# Recognition of a DUF2249 protein by a nanobody

The target was a small protein containing DUF2249, a domain of unknown function. The sequence used may represent only one domain of the full protein.

Target sequence: MASHRSVVDRTDAPTDRQRTVLDVRSLGPPEPLQRTLETLAELPDEDVLVQRNDRAPQFLYPKLEDRGYVYETVETDDEVVTVVWRA

Starting nanobody (VHH) sequence: DVQLVESGGGLVQPGGSLRLSCAASGFISSDDAMGWFRQAPGKEREFIGAMMLRDGNAWYAVSVKGRFTISRDNSKNTLYLQMNSLRPEDTAVYYCAALVFDKESFKVSVYWGQGTLVTVSS

The site was mostly helical. One stretch of the target supplied Leu33, Gln34, Leu37, Leu40 and Ala41, and another supplied Gln58, Phe59, Pro62, Lys63, Asp66 and Arg67. Its loops added Pro29, Pro30, Tyr69 and Arg86.

All structures and binding outcomes described here were predicted, and none was measured. Residues are numbered sequentially along each chain rather than by an antibody scheme. Each step altered the current lead, meaning the best nanobody so far, in one or more of its binding loops, CDR1, CDR2 and CDR3. The starting design could not be placed reliably on the target.

## Polar positions in CDR3 and CDR1

The first step tested Lys103Val in CDR3, and the predicted verdict was a loss. Neither the starting design nor this variant had a dependable binding orientation, so no contacts could explain why a short, branched hydrocarbon fared worse than a flexible, charged side chain. Lys103 was kept.

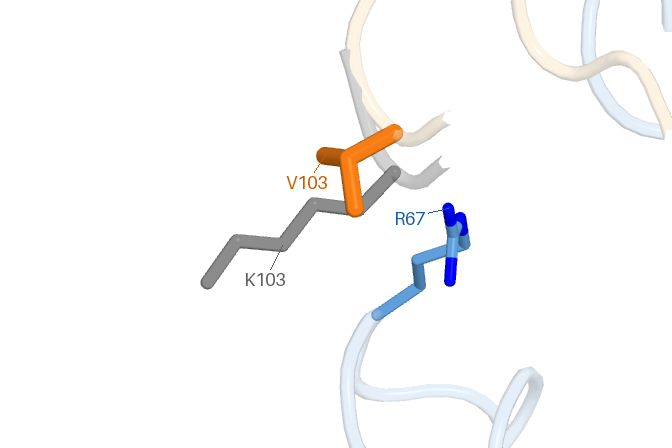
Lys103Val is shown with target Arg67, with the old side chain in gray, the new one in orange and the target residue in blue. Dashes in these pictures mark polar contacts in a single prediction; the text counts only contacts that most of the models share.

After Ser105Lys, also in CDR3, predicted binding to the target improved greatly. The nanobody now took up a well-defined position, although the new lysine made no consistent contact with the target. The added charge or an altered loop conformation may have helped indirectly, but the contacts did not reveal a cause. This variant became the current lead.

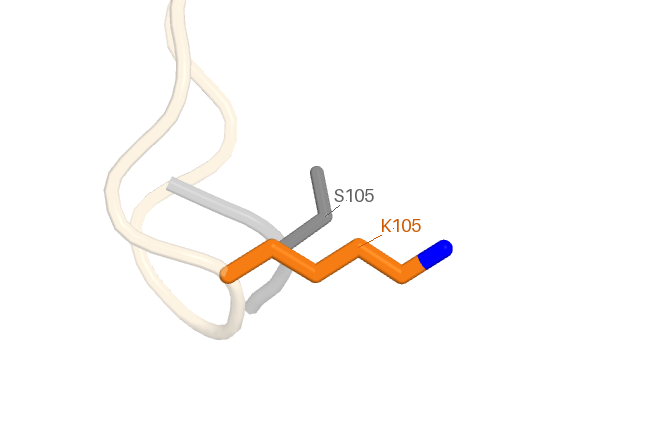
Ser105Lys is shown with no target residue near enough to be drawn.

With Asp32Phe in CDR1, the nanobody was predicted to fall far short of the current lead. The aspartate had only grazed target Phe59, yet replacing it with an aromatic ring left the complex without a reliable arrangement. So light a contact hardly accounted for the loss, and Asp32 may instead have supported the shape of its own loop. It was retained.

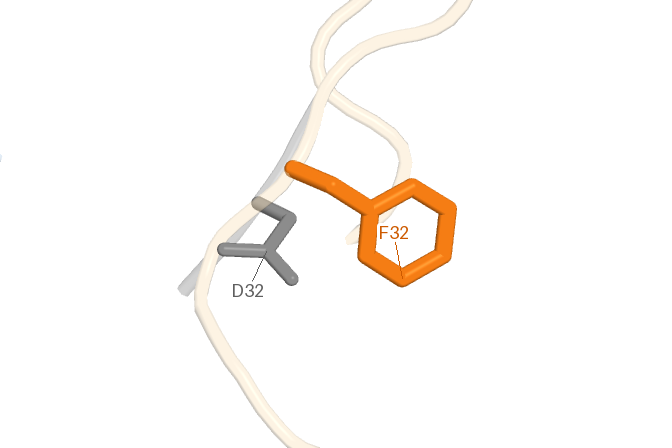
Asp32Phe is shown without target residues, none lying close enough to be drawn.

## CDR3 beside the target's leucines

Phe106Tyr was assessed next, and the computed verdict was a large loss. The phenylalanine had rested against target Leu37, Leu40 and Arg67, whereas the tyrosine kept only Arg67. Elsewhere, binder Phe101 left target Phe59, and binder Val108 gave up packing on target Gln34 and Leu37 for contact with Pro30 and a backbone hydrogen bond to Gln34. In this setting the extra hydroxyl seemed to disturb nonpolar packing without finding a hydrogen-bond partner. The variant was set aside.

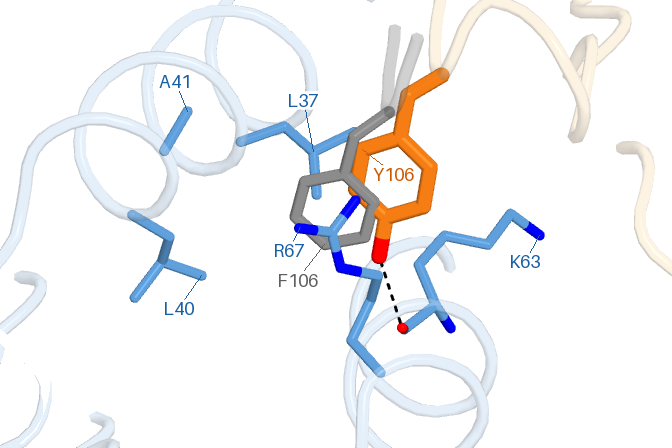
Phe106Tyr is shown among target Leu37, Leu40, Ala41, Lys63 and Arg67.

## CDR2 over target Gln58 and Phe59

Modelled binding after Asn57Thr was essentially unchanged. The asparagine had brushed target Gln58, and the threonine had no regular partner. This suggested a peripheral position where either small polar side chain would serve. The current lead stayed as it was.

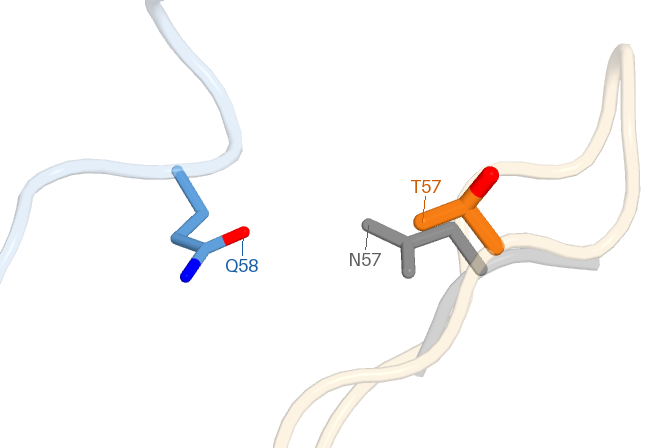
Asn57Thr is shown beside target Gln58.

With Met52Trp in place, the nanobody was expected to underperform the current lead. Methionine had lain against target Phe59, and tryptophan reached Pro62 and Lys63 as well. However, binder Leu99 and Phe101 both lost their contact with target Phe59. The rigid indole may have won its broader footprint at the expense of neighbouring packing, and Met52 was kept.

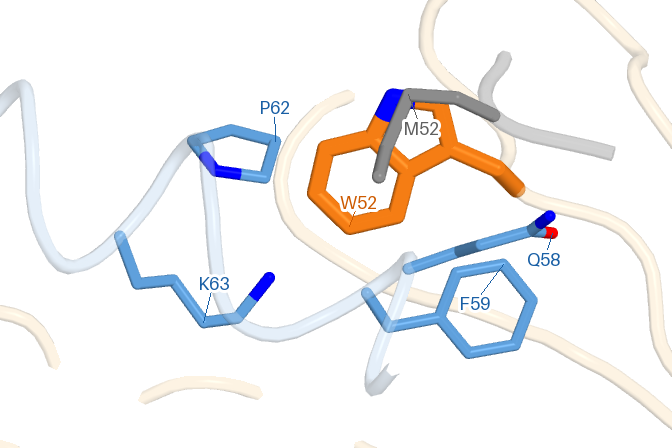
Met52Trp is shown with target Gln58, Phe59, Pro62 and Lys63.

Trp59His followed, and the predicted verdict was neutral. The smaller ring met target Gln58 and Phe59, as the tryptophan had. Other contacts were redistributed: target Phe59 gained binder Ala50 but lost Phe101 and Val108, while the nanobody's framework residues Phe37 and Phe47 reached target Pro30 and Pro29, respectively. Either aromatic ring apparently sufficed, and the substitution was not carried forward.

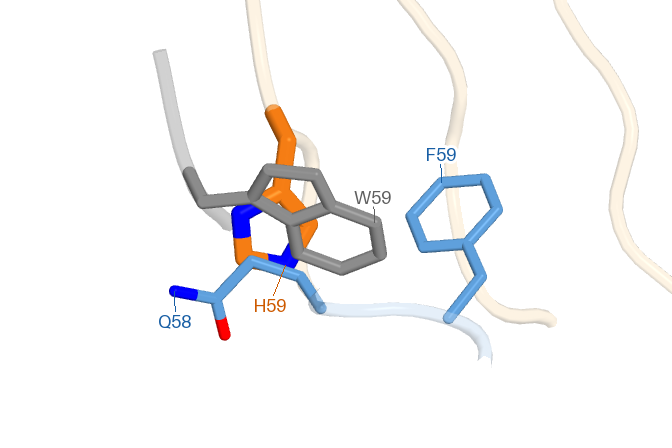
Trp59His is shown against target Gln58 and Phe59.

## The centre of the site

After the paired substitutions Ala33Gln in CDR1 and Val108Gln in CDR3, predicted binding fell sharply. Binder Ala33 had touched target Phe59, and binder Val108 had nestled among target Leu33, Gln34, Leu37 and Phe59. The double variant could not be positioned with confidence and was dropped. A polar amide in the valine's largely nonpolar surroundings was a plausible cause, but the two effects could not be separated.

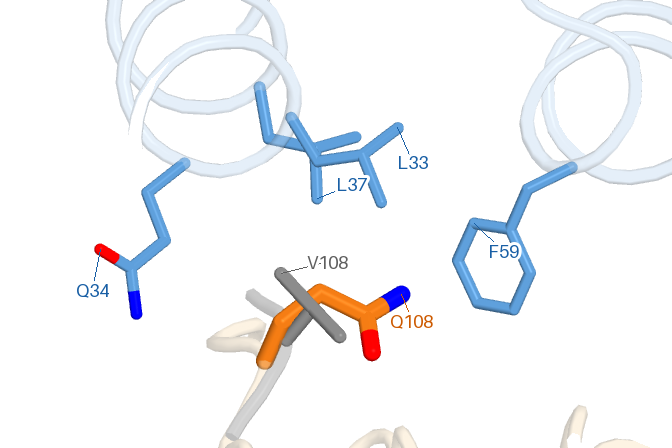
Val108Gln is shown with target Leu33, Gln34, Leu37 and Phe59, the variant being superimposed on the earlier design's pose.

Carrying Ala33Phe alone, the nanobody appeared in the model to match the current lead. The ring kept alanine's contact with target Phe59 and extended to Lys63, and binder Arg54 formed a salt bridge with target Asp66. Against this, binder Met52 and Phe101 parted from target Phe59. Position 33 thus seemed to have room for a larger side chain, with gains and losses roughly cancelling. The current lead was unchanged.

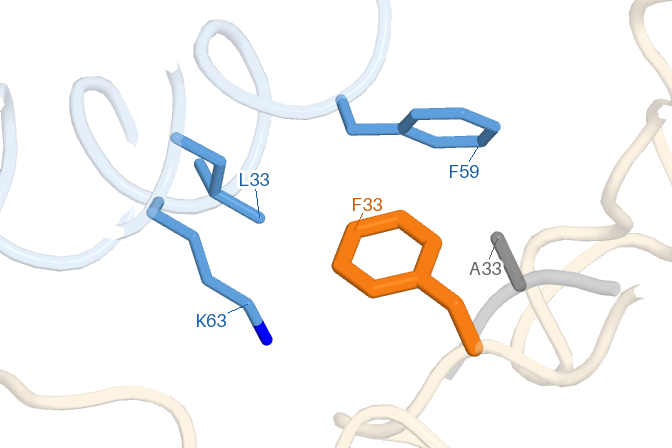
Ala33Phe is shown with target Leu33, Phe59 and Lys63.

The next step tested Phe101Trp in CDR3, and the computed verdict was a gain. Tryptophan lay against the same target residues as phenylalanine, namely Leu37, Phe59 and Lys63. Its larger ring probably covered them more fully, since even lysine offers a hydrocarbon stem to an aromatic face. The gain came despite the loss of a backbone hydrogen bond between binder Lys103 and target Arg67, and of packing between binder Val108 and target Gln34. Trp101 joined Lys105 in the current lead.

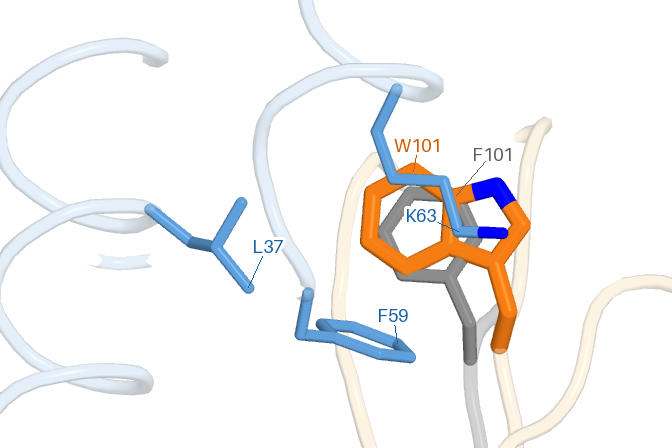
Phe101Trp is shown against target Leu37, Phe59 and Lys63.

## CDR1 beside target Lys63

Binding after Asp31Trp was predicted to be much reduced. Binder Asp31 had made a backbone hydrogen bond to target Lys63, and the tryptophan variant had no trustworthy placement. A backbone bond does not demand a particular side chain, so the bulky ring may have distorted the loop, or the negative charge may have been useful near the lysine. Asp31 stayed.

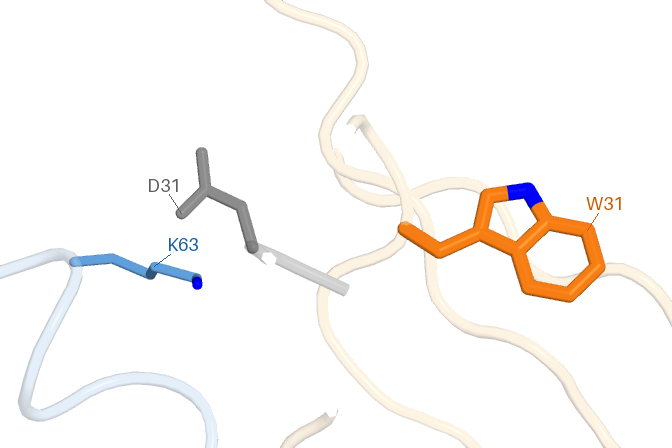
Asp31Trp is shown near target Lys63, with the variant overlaid on the earlier design's pose.

## Nonpolar contacts of CDR3 and CDR2

With Leu99Gln and Val110Trp together in CDR3, the nanobody was expected to bind far less well than the current lead. Binder Leu99 had leaned on target Phe59, and binder Val110 on target Pro30, but the variant yielded no dependable complex. One substitution made a nonpolar contact polar, and the other greatly enlarged a compact side chain. Either or both could have been responsible, and neither was kept.

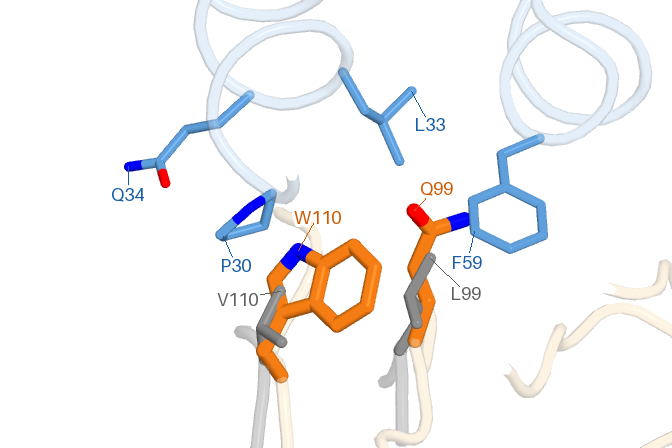
Leu99Gln and Val110Trp are shown with target Pro30, Leu33, Gln34 and Phe59.

Phe106Lys was then assessed, and the predicted verdict was a heavy loss. The ring had bridged target Leu37, Leu40 and Arg67, and with lysine the binding orientation became uncertain. A flexible cation would probably cover the leucines poorly and be repelled by the arginine. The variant was discarded.

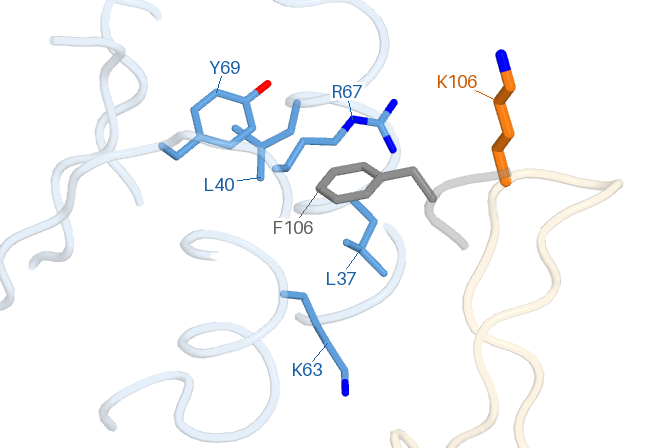
Phe106Lys is shown with target Leu37, Leu40, Lys63, Arg67 and Tyr69, the variant being placed on the earlier design's pose.

After Met52Ile and Trp59Asn were combined in CDR2, computed binding was reduced. In the current lead, Met52 reached target Phe59 and Pro62, but isoleucine reached only Phe59. The asparagine formed a hydrogen bond to target Gln58 in place of tryptophan's packing on Gln58 and Phe59. Binder Asp31 also lost its bond to target Lys63. Thinner coverage of this helix may have outweighed the new hydrogen bond, although neither substitution could be blamed alone. The pair was not retained.

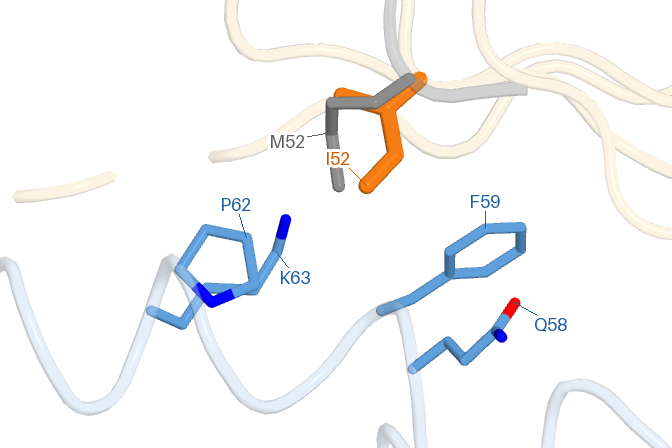
Met52Ile is shown with target Gln58, Phe59, Pro62 and Lys63.

With Val108Leu in CDR3, the nanobody was predicted to trail the current lead by a wide margin. Valine had fitted against target Leu33, Leu37 and Phe59. Leucine kept the two target leucines and added packing and a backbone hydrogen bond to Gln34, but it lost target Phe59, as did binder Leu99. The longer side chain may have pushed the loop off that ring, suggesting that shape mattered here as well as hydrophobicity. Val108 was kept.

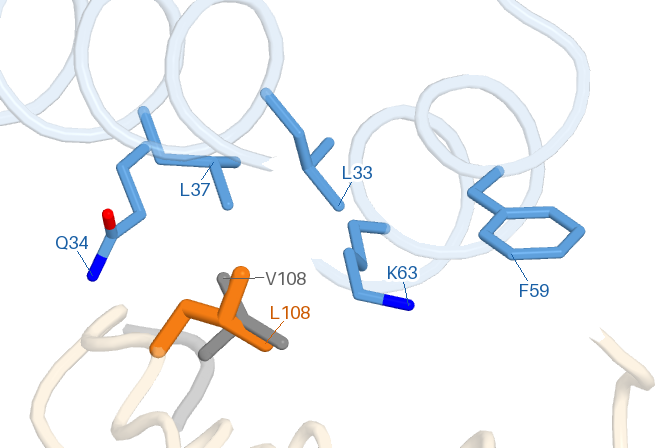
Val108Leu is shown among target Leu33, Gln34, Leu37, Phe59 and Lys63.

## Around target Lys63, Arg67 and Tyr69

Ala33Asp in CDR1 and Phe106Tyr in CDR3 were tested together, and the predicted verdict was a gain. Aspartate preserved alanine's contact with target Phe59 and added a salt bridge to Lys63. Tyrosine gave up target Leu37 but lay against Leu40, Ala41, Arg67 and Tyr69, forming hydrogen bonds to Arg67, Tyr69 and Arg86. The nanobody also shifted, bringing its framework Phe37 and Phe47 onto target Pro30 and Pro29. Binder Leu99 left target Phe59, and binder Asp31 lost its bond to target Lys63 and came near the like charge of Asp66.

The same tyrosine had fared poorly before Trp101 and Asp33 were present. Its polar group now had partners, perhaps because the altered surroundings brought them within reach. Ala33Asp was never tested alone, so the gain belonged to the pair, and both entered the current lead.

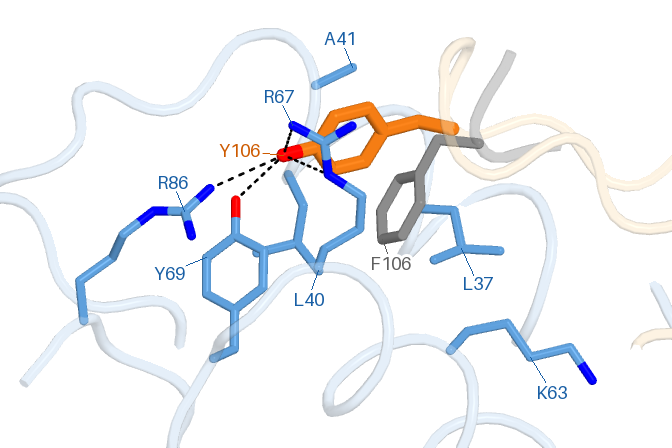
Phe106Tyr is shown with target Leu37, Leu40, Ala41, Lys63, Arg67, Tyr69 and Arg86.

Modelled binding after Tyr106Val dropped steeply. Valine retained none of the tyrosine's packing partners or hydrogen bonds and touched target Glu42 instead. The nanobody moved again, with its Phe47 leaving target Pro29 and its Met52 exchanging target Gln58 for Asp66. A short aliphatic side chain apparently could neither fill the ring's place nor engage the polar groups around it. Tyr106 was retained.

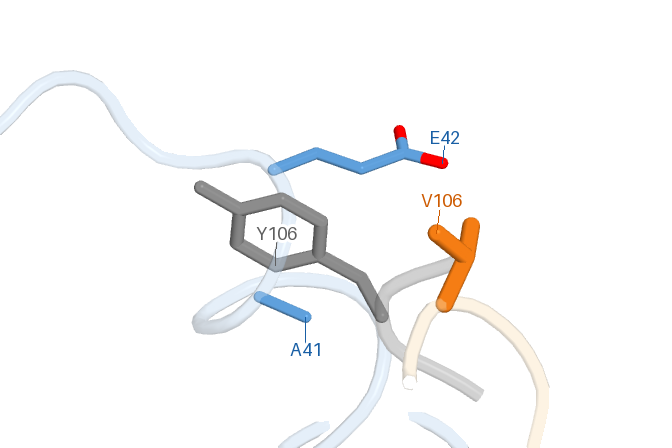
Tyr106Val is shown with target Ala41 and Glu42, the old binder being superimposed on the new pose.

## The interface as a whole

The best design overall carried Ala33Asp, Phe101Trp, Ser105Lys and Phe106Tyr. It was predicted to bind far better than the starting nanobody, and its interface was modelled with confidence.

Final nanobody sequence: DVQLVESGGGLVQPGGSLRLSCAASGFISSDDDMGWFRQAPGKEREFIGAMMLRDGNAWYAVSVKGRFTISRDNSKNTLYLQMNSLRPEDTAVYYCAALVWDKEKYKVSVYWGQGTLVTVSS

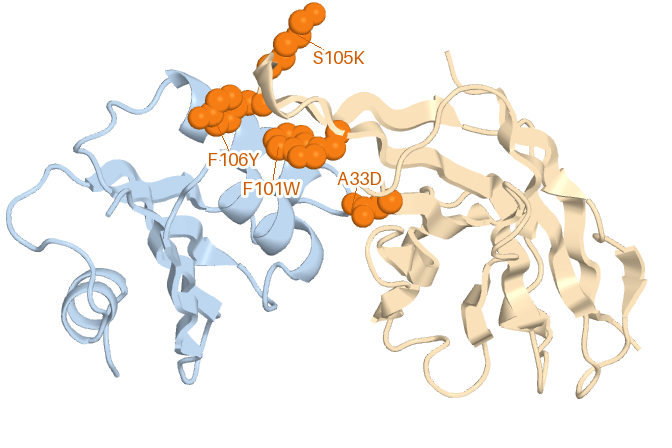
The whole final complex is shown with the target in pale blue, the binder in pale orange and the side chains that differ from the start as orange spheres.

The predictions favored a binder with large aromatic side chains in CDR3. In the final complex, binder Trp101 lay against target Leu37, Lys63 and Arg67 and formed a hydrogen bond to Asp66. Binder position 106 called for a ring beside target Leu40 and Arg67, with tyrosine favored only in the company of Asp33 and Trp101. Compact valines suited binder position 108, against target Leu33, and position 110, against target Pro30, although the latter was never varied alone.

Over target Gln58 and Phe59, the models favored a flexible methionine at binder position 52 and accepted tryptophan or histidine at position 59. Complementary charges bordered this packing, with binder Asp33, Arg54 and Glu104 pairing with target Lys63, Asp66 and Arg67, respectively. The binder also fared best with Asp31, Asp32, Lys103 and Lys105, for reasons the contacts only partly explained.

The predictions argued against bulky rings at binder positions 31, 32 and 52, lysine or valine at 106, and even the modest enlargement to leucine at 108. Amides at binder positions 59, 99 and 108 were also suspect, though each was tested only as part of a pair. Predicted binding was best when closely fitted nonpolar side chains covered the target's leucines and Phe59, with polar groups finding partners around them.